Engineer: The target is listed as telomeric repeat-binding factor 2, possibly just one domain: MKKKILSMLLVGTMALSMTACGSGKESGVSEAEYDKVVKERDQYKEELEEIKKKEEESKETKEFKVGETWEVDGKFKVTVNSVIATDYRNQFDESNPAAVYVINYTYENIGLKEDLYVNFESKVVDNAGKVASSYPGDTEKYPESVPTGAFCEAEVTIGVENAGSFKDYVSIYDDDYNEYSAIFNLEVQ

The starting nanobody, numbered sequentially like the target, is: QVQLQESGGGLVQAGGSLRLSCAASGTISRLDSMGWYRQAPGKERELVAGIYYDGGTRYADSVKGRFTISRDNAKNTVYLQMNSLKPEDTAVYYCAVIKNGNFRRVEDAAYWGQGTQVTVSS

This is the structural model for those sequences.
């Protein structure tokens, strides 16, 4: 759509310029020809403004809780199904987190042509505002890339220095490289 | 800590092929993605191709159908097969590790290789 609208705007501009290239005296721009070009320019300008507004709205960061679905119409949806605390500790990991959380979530590629992959452990901020680290958990549900029309239920684990609620920042790009962002405000159920 | 070493660059005529390799040393988790990026003189670094641990791929539009990314998880190595090369493919090619899967956000790369030059003559 963005490329199509830009192309129409350029064509409208070229049509105005080409009309000015008339060779005969009666070939000057008539009032009707001028009015037509102005109307087309105004239509394209209005369409461009609508596209800019829709693009700006899609870039607004939205916030979600456990059980709430982030959906971008015709593109994807993401839901955190549950958050639980676990006593599991990986004996080969040298970190010593105060708490380890398991995030269970589902994502669906509704209409993206590219595969969709969503990872909830990459940008996490704990209850005190500190960046949290991924934790090598014992889950069997790994996030996987999914083609159009498919979904994935996944689990990831994070370790935090400060137990309690946490924020998970997720960004997804569509096929046109528009970025969509959400904040998941999460806590143990 | 991960170190990345690219190889396979060089000079090739337009229409030719090259195969790049990137070997990773250190710990690569199955949640880590890998990608090839390129930077031509005076241009910003841009995605060429990315691959998830499970083998899912993403490509820049300019290389779709000509380039193929692949990985060998047992060797911690990612490859870029570049066919039908054009002069506009001339750039330094960089390997990267991407932890969040957002290949198009260059600032999210956790590790970079030193780069390998690819030059395509007309």
């Amino acid at each position: 759509m963005k490329k199509k609208i830009l192309s129409m705007l350029l064509v409208g501009t070229m049509a105005l310029s080409m009309t000015a290239c008339g060779s005969g005296k009666e070939s000057g721009v008539s009032e009707a020809e001028y009015d037509k070009v102005v109307k087309e320019r105004d239509q394209y300008k209005e369409e461009l403004e609508e596209i800019k507004k829709k693009e700006e709205e899609s870039k607004e960061t939205k916030e979600f809780k456990v059980g709430e679905t982030w959906e971008v119409d015709g593109k994807f949806k993401v839901t955190v199904n549950s958050v639980i605390a676990t006593d599991y500790r990986n004996q080969f990991d040298e970190s010593n987190p105060a708490a380890v959380y398991v995030i269970n979530y589902t994502y669906e590629n509704i209409g993206l042509k590219e595969d969709l992959y969503v990872n909830f452990e990459s940008k996490v901020v704990d209850n005190a505002g500190k960046v949290a680290s991924s934790y090598p958990g014992d889950t069997e549900k790994y996030p996987e890339s999914v083609p159009t029309g498919a979904f994935c239920e996944a689990e990831v684990t994070i370790g935090v220095e400060n137990a309690g609620s946490f924020k998970d920042y997720v960004s997804i790009y569509d096929d046109d490289y528009n970025e969509y962002s959400a904040i998941f405000n999460l806590e143990v159920q | 800590q991960v170190q990345l070493q690219e190889s396979g660059g060089g000079l090739v005529q337009a229409g030719g092929s090259l195969r790049l390799s990137c070997a990773a040393s250190g710990t690569i988790s199955r949640l880590d993605s890998m990608g090839w990026y390129r930077q031509a003189p005076g241009k910003e670094r841009e995605l060429v191709a990315g691959i998830y641990y499970d083998g899912g791929t993403r490509y820049a539009d300019s290389v779709k159908g000509r380039f193929t990314i692949s990985r060998d998880n047992a060797k911690n190595t990612v490859y870029l097969q570049m066919n039908s090369l054009k002069p506009e493919d001339t750039a330094v090619y960089y390997c990267a590790v991407i932890k969040n899967g957002n290949f198009r956000r260059v600032e999210d790369a956790a590790y970079w290789g030193q780069g390998t030059q690819v030059t395509v003559s007309s």

How does it sit?

Analyst: Its CDR1 loop lies against target Glu121, Tyr142 and Pro143, and CDR2 meets Glu114, Tyr117 and Ser145. CDR3 reaches Asn119, Lys123, Ser171, Tyr173 and Tyr177, with further salt bridges to Glu114 and Glu179. All structures and outcomes here are a model's predictions, plausible but not verified by measurement. Each trial replaces binder residues in the parent, the best design so far; the contact partners named are the target's.

Engineer: First come Asp54→Glu and Asn100→Trp. Asp54 hydrogen-bonds to Ser145, while Asn100 only grazes Tyr117, Asn119, Ser122 and Lys123. True or false: predicted binding changes very little.

Analyst: False; predicted binding deteriorates, with no reliable pose. Glutamate may overreach Ser145, or tryptophan may be too bulky. The parent stays.

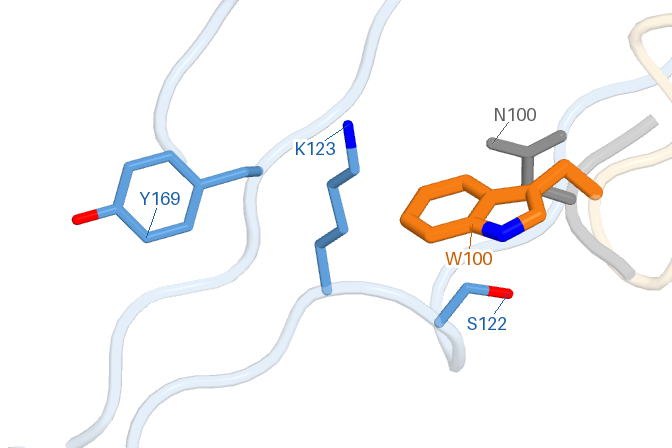
Asn100→Trp near target Ser122, Lys123 and Tyr169, with the old side chain gray, the new one orange and target residues blue. Only one of the repeated predictions is pictured each time, with dashes for its possible hydrogen bonds; the text goes by what most predictions agree on, which may be fewer bonds.

Engineer: Take Tyr52→Asn with Arg104→Ile. Tyr52 rests on Tyr117 and Ser145; Arg104 pairs with Glu114 and hydrogen-bonds to Tyr177. Would the modelled variant bind less well?

Analyst: Yes, less well in the model, and its placement is uncertain. Asparagine offers less packing surface and isoleucine no polar group, so either could be responsible.

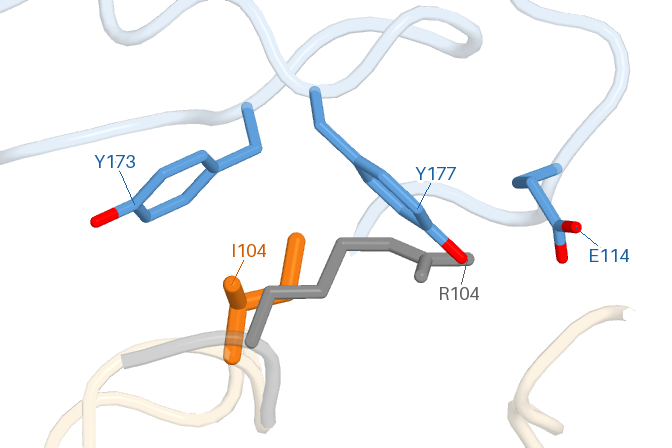
Arg104→Ile beside target Glu114, Tyr173 and Tyr177.

Engineer: Arg58 forms a salt bridge with Glu114. Arg105 forms one with Glu179 and touches Tyr173, but sits near positive Lys123. Would Arg58→Phe with Arg105→Asp strengthen the predicted grip?

Analyst: No, the predicted grip weakens, and no dependable pose emerges. Both bridges become impossible, and aspartate might repel Glu179.

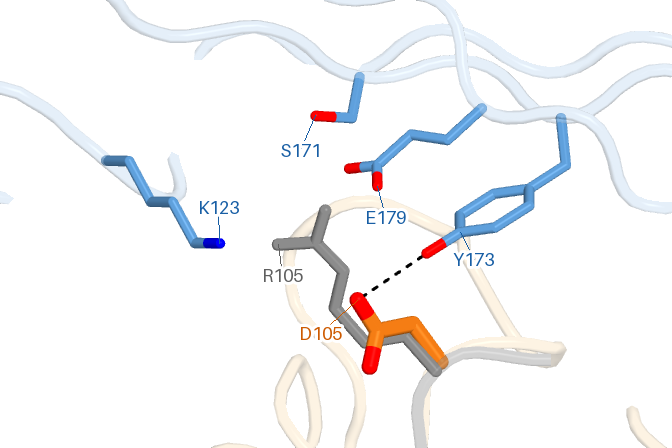
Arg105→Asp among target Lys123, Ser171, Tyr173 and Glu179.

Engineer: Try Tyr52→Val, at the Tyr117 and Ser145 contact, with Asp108→Leu, whose aspartate pairs with Lys123. Claim: this is a better predicted binder. Agree or disagree?

Analyst: Disagree; it is predicted to bind worse, without a clear pose. Leucine cannot balance the lysine's charge, and valine may fall short of Tyr117. We keep the starting design.

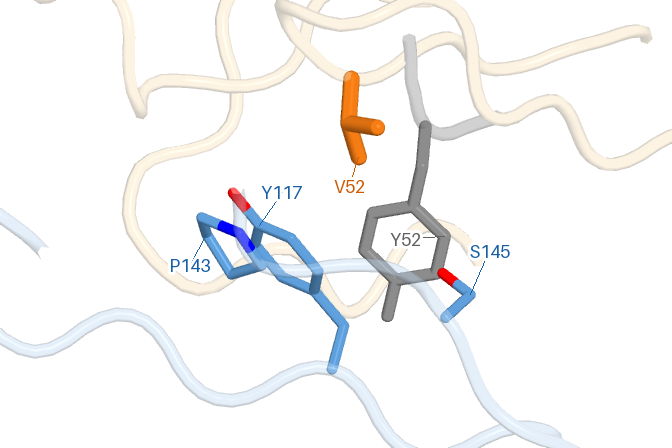
Tyr52→Val near target Tyr117, Pro143 and Ser145.

Engineer: Leu31 lies against Glu121 and Pro143, and Arg104 holds Glu114 and Tyr177. What do Leu31→Tyr and Arg104→His do to the computed strength of the complex?

Analyst: They strengthen it greatly in the model, making this the parent. Tyr31 keeps leucine's partners, adds Tyr142, Glu155 and Val156, and hydrogen-bonds to Glu155's backbone; its own backbone bonds to Tyr117. His104 lies against Tyr173 and Tyr177. The added ring packing probably outweighs losing both binder salt bridges to Glu114, from positions 58 and 104, though neither replacement is isolated.

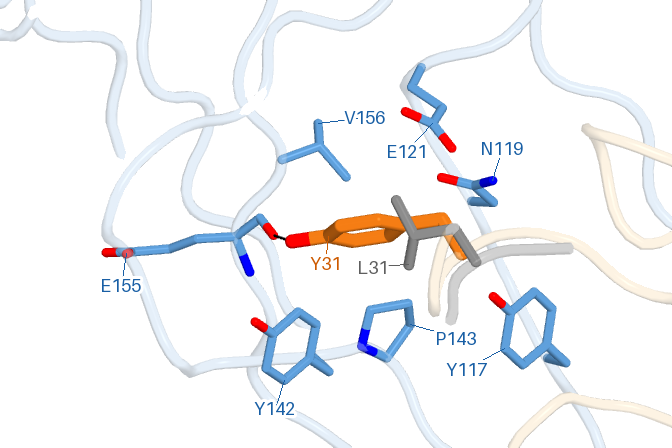
Leu31→Tyr among target Tyr117, Glu121, Tyr142, Pro143, Glu155 and Val156.

Engineer: Next are Tyr52→Phe, against Tyr117 and Ser145, and Arg105→Val, where arginine meets Tyr173, Glu179 and Lys123. True or false: predicted binding barely changes.

Analyst: False; predicted binding improves, and both carry forward. Phe52 keeps the same partners. Val105 retains Tyr173, giving up the Glu179 bridge but escaping Lys123's like charge. Binder Arg58 regains its Glu114 bridge, and binder Asp32 no longer sits close to Glu121. Reduced repulsion may explain the gain.

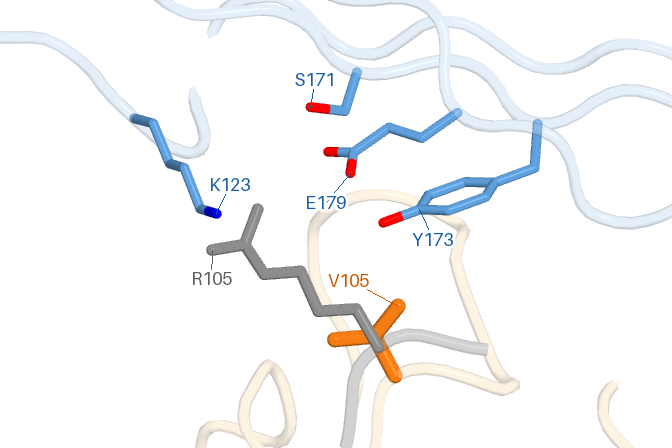
Arg105→Val near target Lys123, Ser171, Tyr173 and Glu179.

Engineer: Consider Phe52→Tyr with Gly101→Ser. Phe52 contacts Tyr117 and Ser145, and Gly101 just brushes Tyr117. Is weaker binding expected?

Analyst: Yes, weaker binding is expected, so the parent stands. Tyr52 keeps both partners, while Ser101 touches Tyr117 and hydrogen-bonds to its backbone. These contacts don't explain the decline.

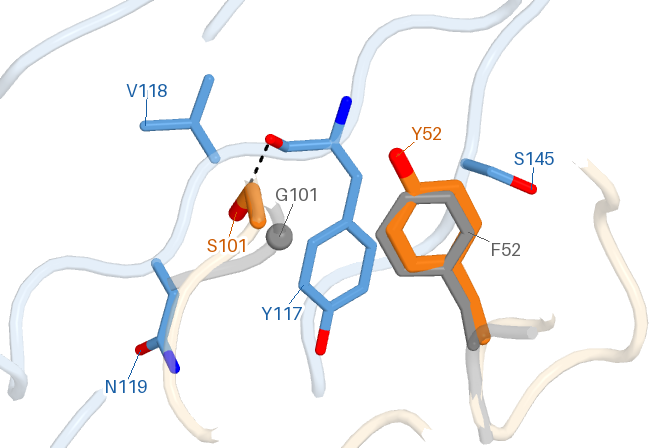
Phe52→Tyr and Gly101→Ser around target Tyr117, Asn119 and Ser145.

Engineer: Now Phe52→Ile, again at Tyr117 and Ser145, comes with Gly56→Tyr, where glycine hardly reaches Ser145. Would that tighten the modelled grip?

Analyst: Yes, the modelled grip tightens, giving a new parent. Ile52 keeps only Tyr117. Tyr56 covers Asp115 and Ser145 and hydrogen-bonds to Glu114 and Asp115's backbone. Binder Tyr31 adds a backbone bond to Asn119, although binder Asp32 approaches Glu121 again. Tyrosine plausibly fills space that glycine leaves empty, but the pair shares the credit.

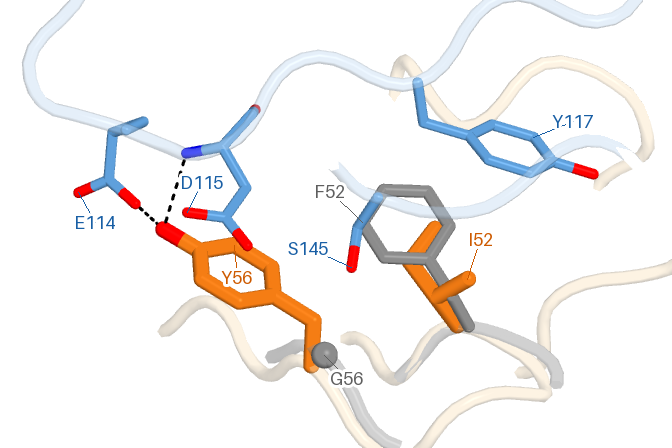
Gly56→Tyr and Phe52→Ile against target Glu114, Asp115, Tyr117 and Ser145.

Engineer: Asn102 bonds to Ser171's backbone and touches Tyr173; His104 rests on Tyr173 and Tyr177. Claim: Asn102→Ser with His104→Lys makes a better predicted binder. Agree?

Analyst: Disagree; predicted binding is far worse, with no trustworthy pose. Serine may be too short for Ser171, and lysine lacks a flat ring to lay against the tyrosines.

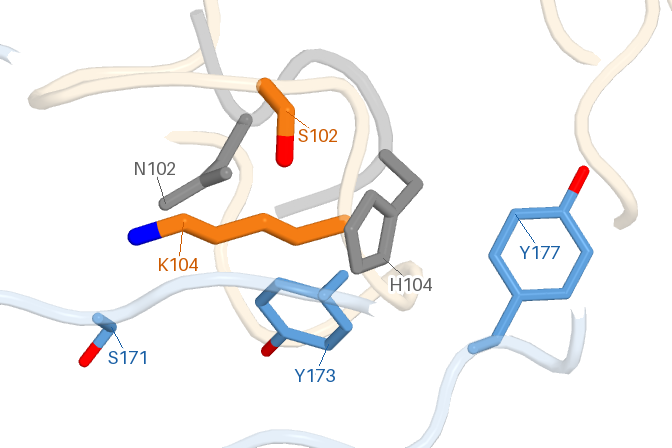
His104→Lys and Asn102→Ser near target Ser171, Tyr173 and Tyr177.

Engineer: Arg30 leans on Tyr142, and Gly101 skims Tyr117. What do Arg30→Tyr and Gly101→Leu do to predicted affinity?

Analyst: Predicted affinity drops sharply. Leu101 contacts Leu116 and Tyr117, and binder Ile52 reaches Ser145, but Tyr30 scarcely meets Tyr142. Binder Tyr31 loses its bonds to Asn119 and Glu155, suggesting that the new bulk shifts CDR1.

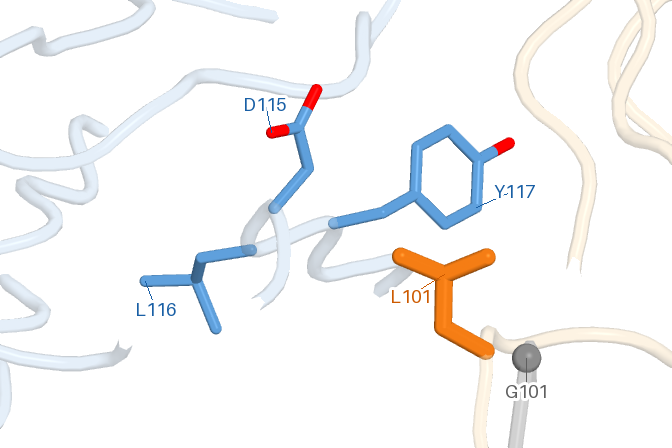
Gly101→Leu beside target Asp115, Leu116 and Tyr117.

Engineer: Take Arg30→Ile, at the Tyr142 contact, with Asp54→Leu, where aspartate bonds to Ser145's side chain and backbone. True or false: computed binding hardly moves.

Analyst: False; computed binding deteriorates greatly, and the pose is unresolved. Leucine's side chain cannot accept those hydrogen bonds, and isoleucine may lack arginine's reach.

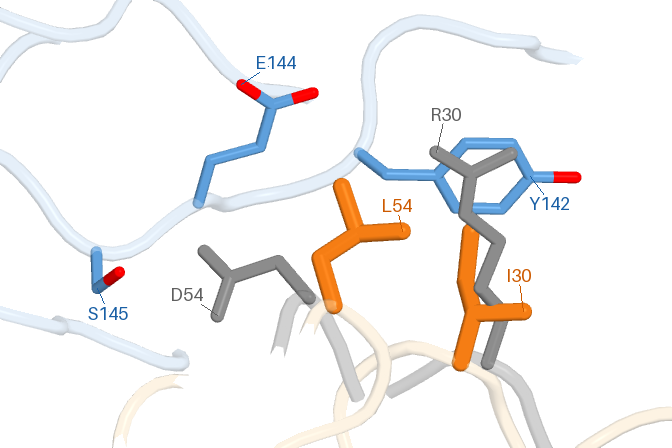
Asp54→Leu and Arg30→Ile, laid onto the parent's pose, near target Tyr142, Glu144 and Ser145.

Engineer: His104 touches Tyr173 and Tyr177, and Val105 touches Tyr173. Would His104→Tyr with Val105→Ile bind less well in the model?

Analyst: Yes, far less well, and the model cannot place it reliably. Both side chains grow, perhaps crowding Tyr173.

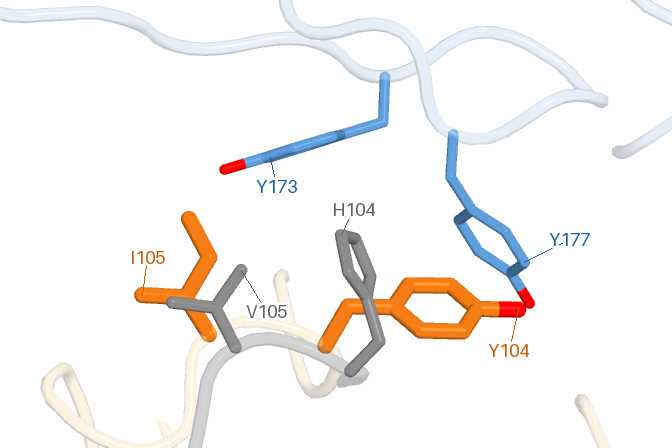
His104→Tyr and Val105→Ile, laid onto the parent's pose, beside target Tyr173 and Tyr177.

Engineer: Tyr31 contacts Glu121, Tyr142, Pro143 and Val156, with bonds to Tyr117, Asn119 and Glu155. Tyr56 engages Glu114, Asp115 and Ser145. Would Tyr31→Leu with Tyr56→Gly strengthen the predicted hold?

Analyst: No, the predicted hold is much weaker, with no settled pose. Restoring both starting residues removes two rings and their hydroxyls, probably costing packing and hydrogen bonds together.

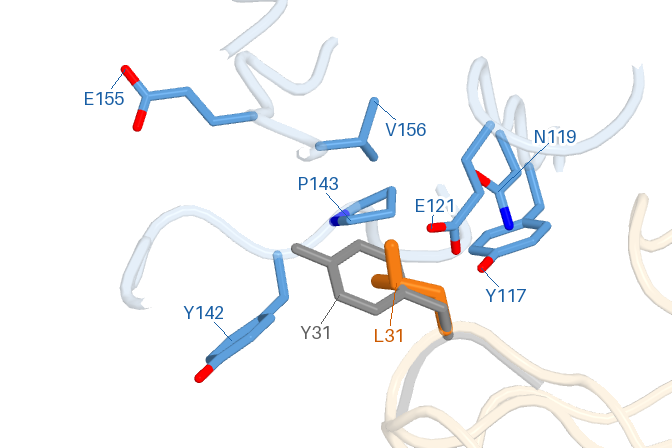
Tyr31→Leu among target Glu121, Tyr142, Pro143, Glu155 and Val156.

Engineer: At those same two patches, try Tyr31→Phe with Tyr56→Gly. Claim: predicted binding beats the parent's. Agree?

Analyst: Disagree; predicted binding is far worse, and the pose is doubtful. Phenylalanine lacks the hydroxyl that presumably bonds to Glu155, but losing Tyr56 as well prevents blaming that alone.

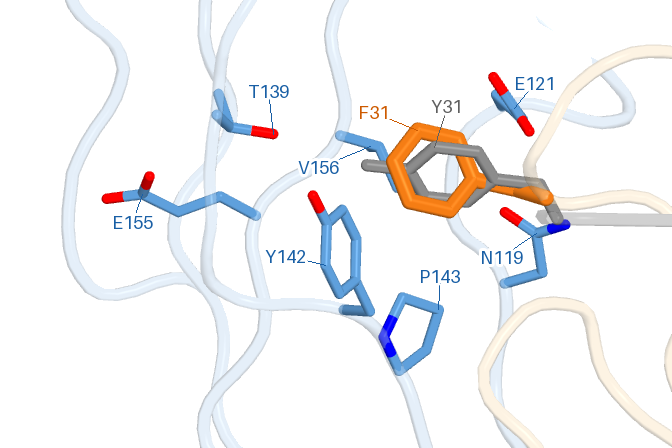
Tyr31→Phe near target Glu121, Tyr142, Pro143, Glu155 and Val156.

Engineer: What do Tyr31→Lys and Tyr56→Phe, again at those patches, do to the modelled complex?

Analyst: They weaken the modelled complex greatly, leaving its arrangement uncertain. Despite nearby glutamates, lysine may substitute poorly for a ring, and phenylalanine has no hydroxyl to offer Glu114 or Asp115.

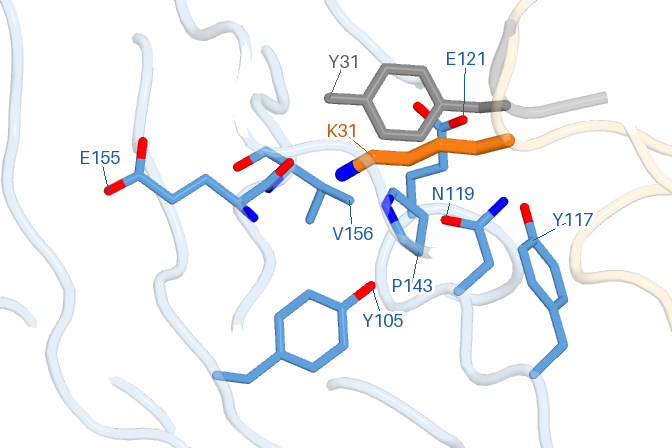
Tyr31→Lys, laid onto the parent's pose, near target Glu121, Pro143, Glu155 and Val156.

Engineer: Next, Tyr56→Glu, at Glu114, Asp115 and Ser145, joins Lys99→Arg. Lys99 touches Ser122, and its backbone bonds to Asn119. True or false: little change in binding is expected.

Analyst: False; expected binding falls steeply, with no convincing pose. Glutamate would face two acidic residues, a likely repulsion, while arginine's broader tip may fit poorly.

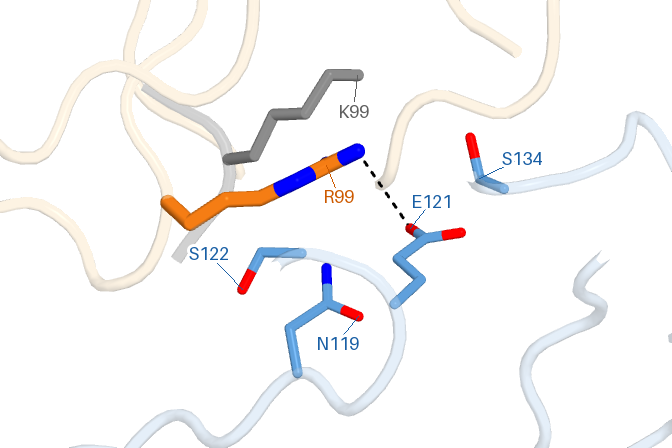
Lys99→Arg near target Asn119, Glu121, Ser122 and Ser134.

Engineer: Ser33 lightly meets Tyr117, and Asn102 holds Ser171 and Tyr173. Would Ser33→Arg with Asn102→His give weaker predicted binding?

Analyst: Yes, much weaker by prediction, and no firm pose appears. Arginine may crowd Tyr117, or histidine may miss the bond to Ser171.

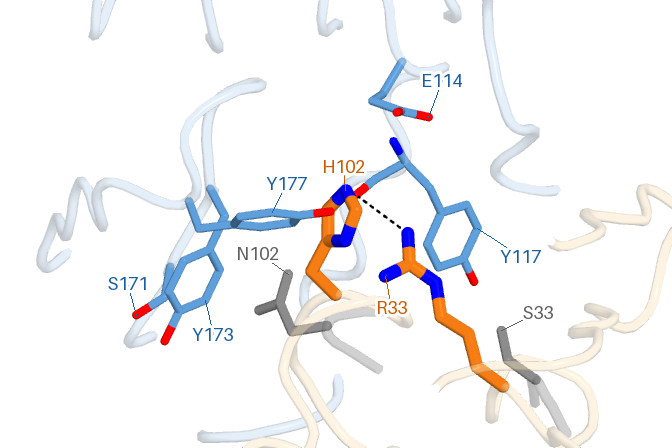
Asn102→His and Ser33→Arg near target Glu114, Tyr117, Ser171, Tyr173 and Tyr177.

Engineer: Which design comes out best overall?

Analyst: The one carrying Leu31→Tyr, Tyr52→Ile, Gly56→Tyr, Arg104→His and Arg105→Val. It is predicted to bind far better than the start, with a confidently modelled interface: QVQLQESGGGLVQAGGSLRLSCAASGTISRYDSMGWYRQAPGKERELVAGIIYDGYTRYADSVKGRFTISRDNAKNTVYLQMNSLKPEDTAVYYCAVIKNGNFHVVEDAAYWGQGTQVTVSS

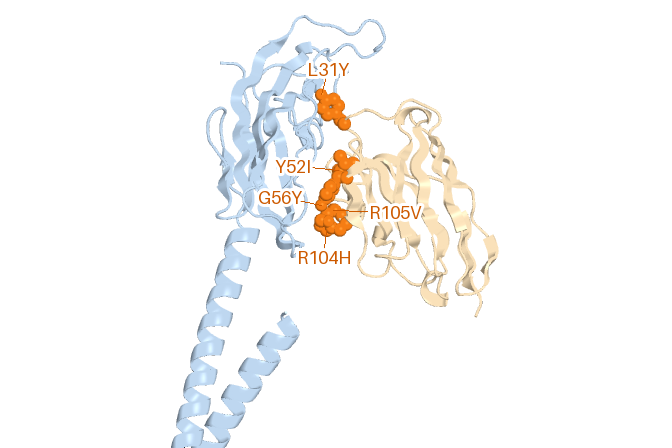
The final complex, with the target pale blue, the binder pale orange and side chains that differ from the start as orange spheres.

Engineer: So what does this target want from a binder?

Analyst: The predictions favor tyrosines that both pack and hydrogen-bond: one at binder position 31, among target Glu121, Tyr142, Pro143, Glu155 and Val156, and one at 56, beside Glu114, Asp115 and Ser145. They favor a sizeable nonpolar residue at 52 against Tyr117, and compact histidine and valine at 104 and 105 against the Tyr173 and Tyr177 patch.

The preferred design also keeps binder Arg30 on Tyr142, Asp54 on Ser145, Arg58 on Asp115's backbone, Lys99 on Asn119, Asn102 on Ser171 and Asp108 on Lys123. The predictions discourage removing the two binder tyrosines, putting an acid at 56, or adding bulk at 33, 100, 101 or the 104–105 pair. Since every trial pairs two replacements, each single-position preference remains an inference.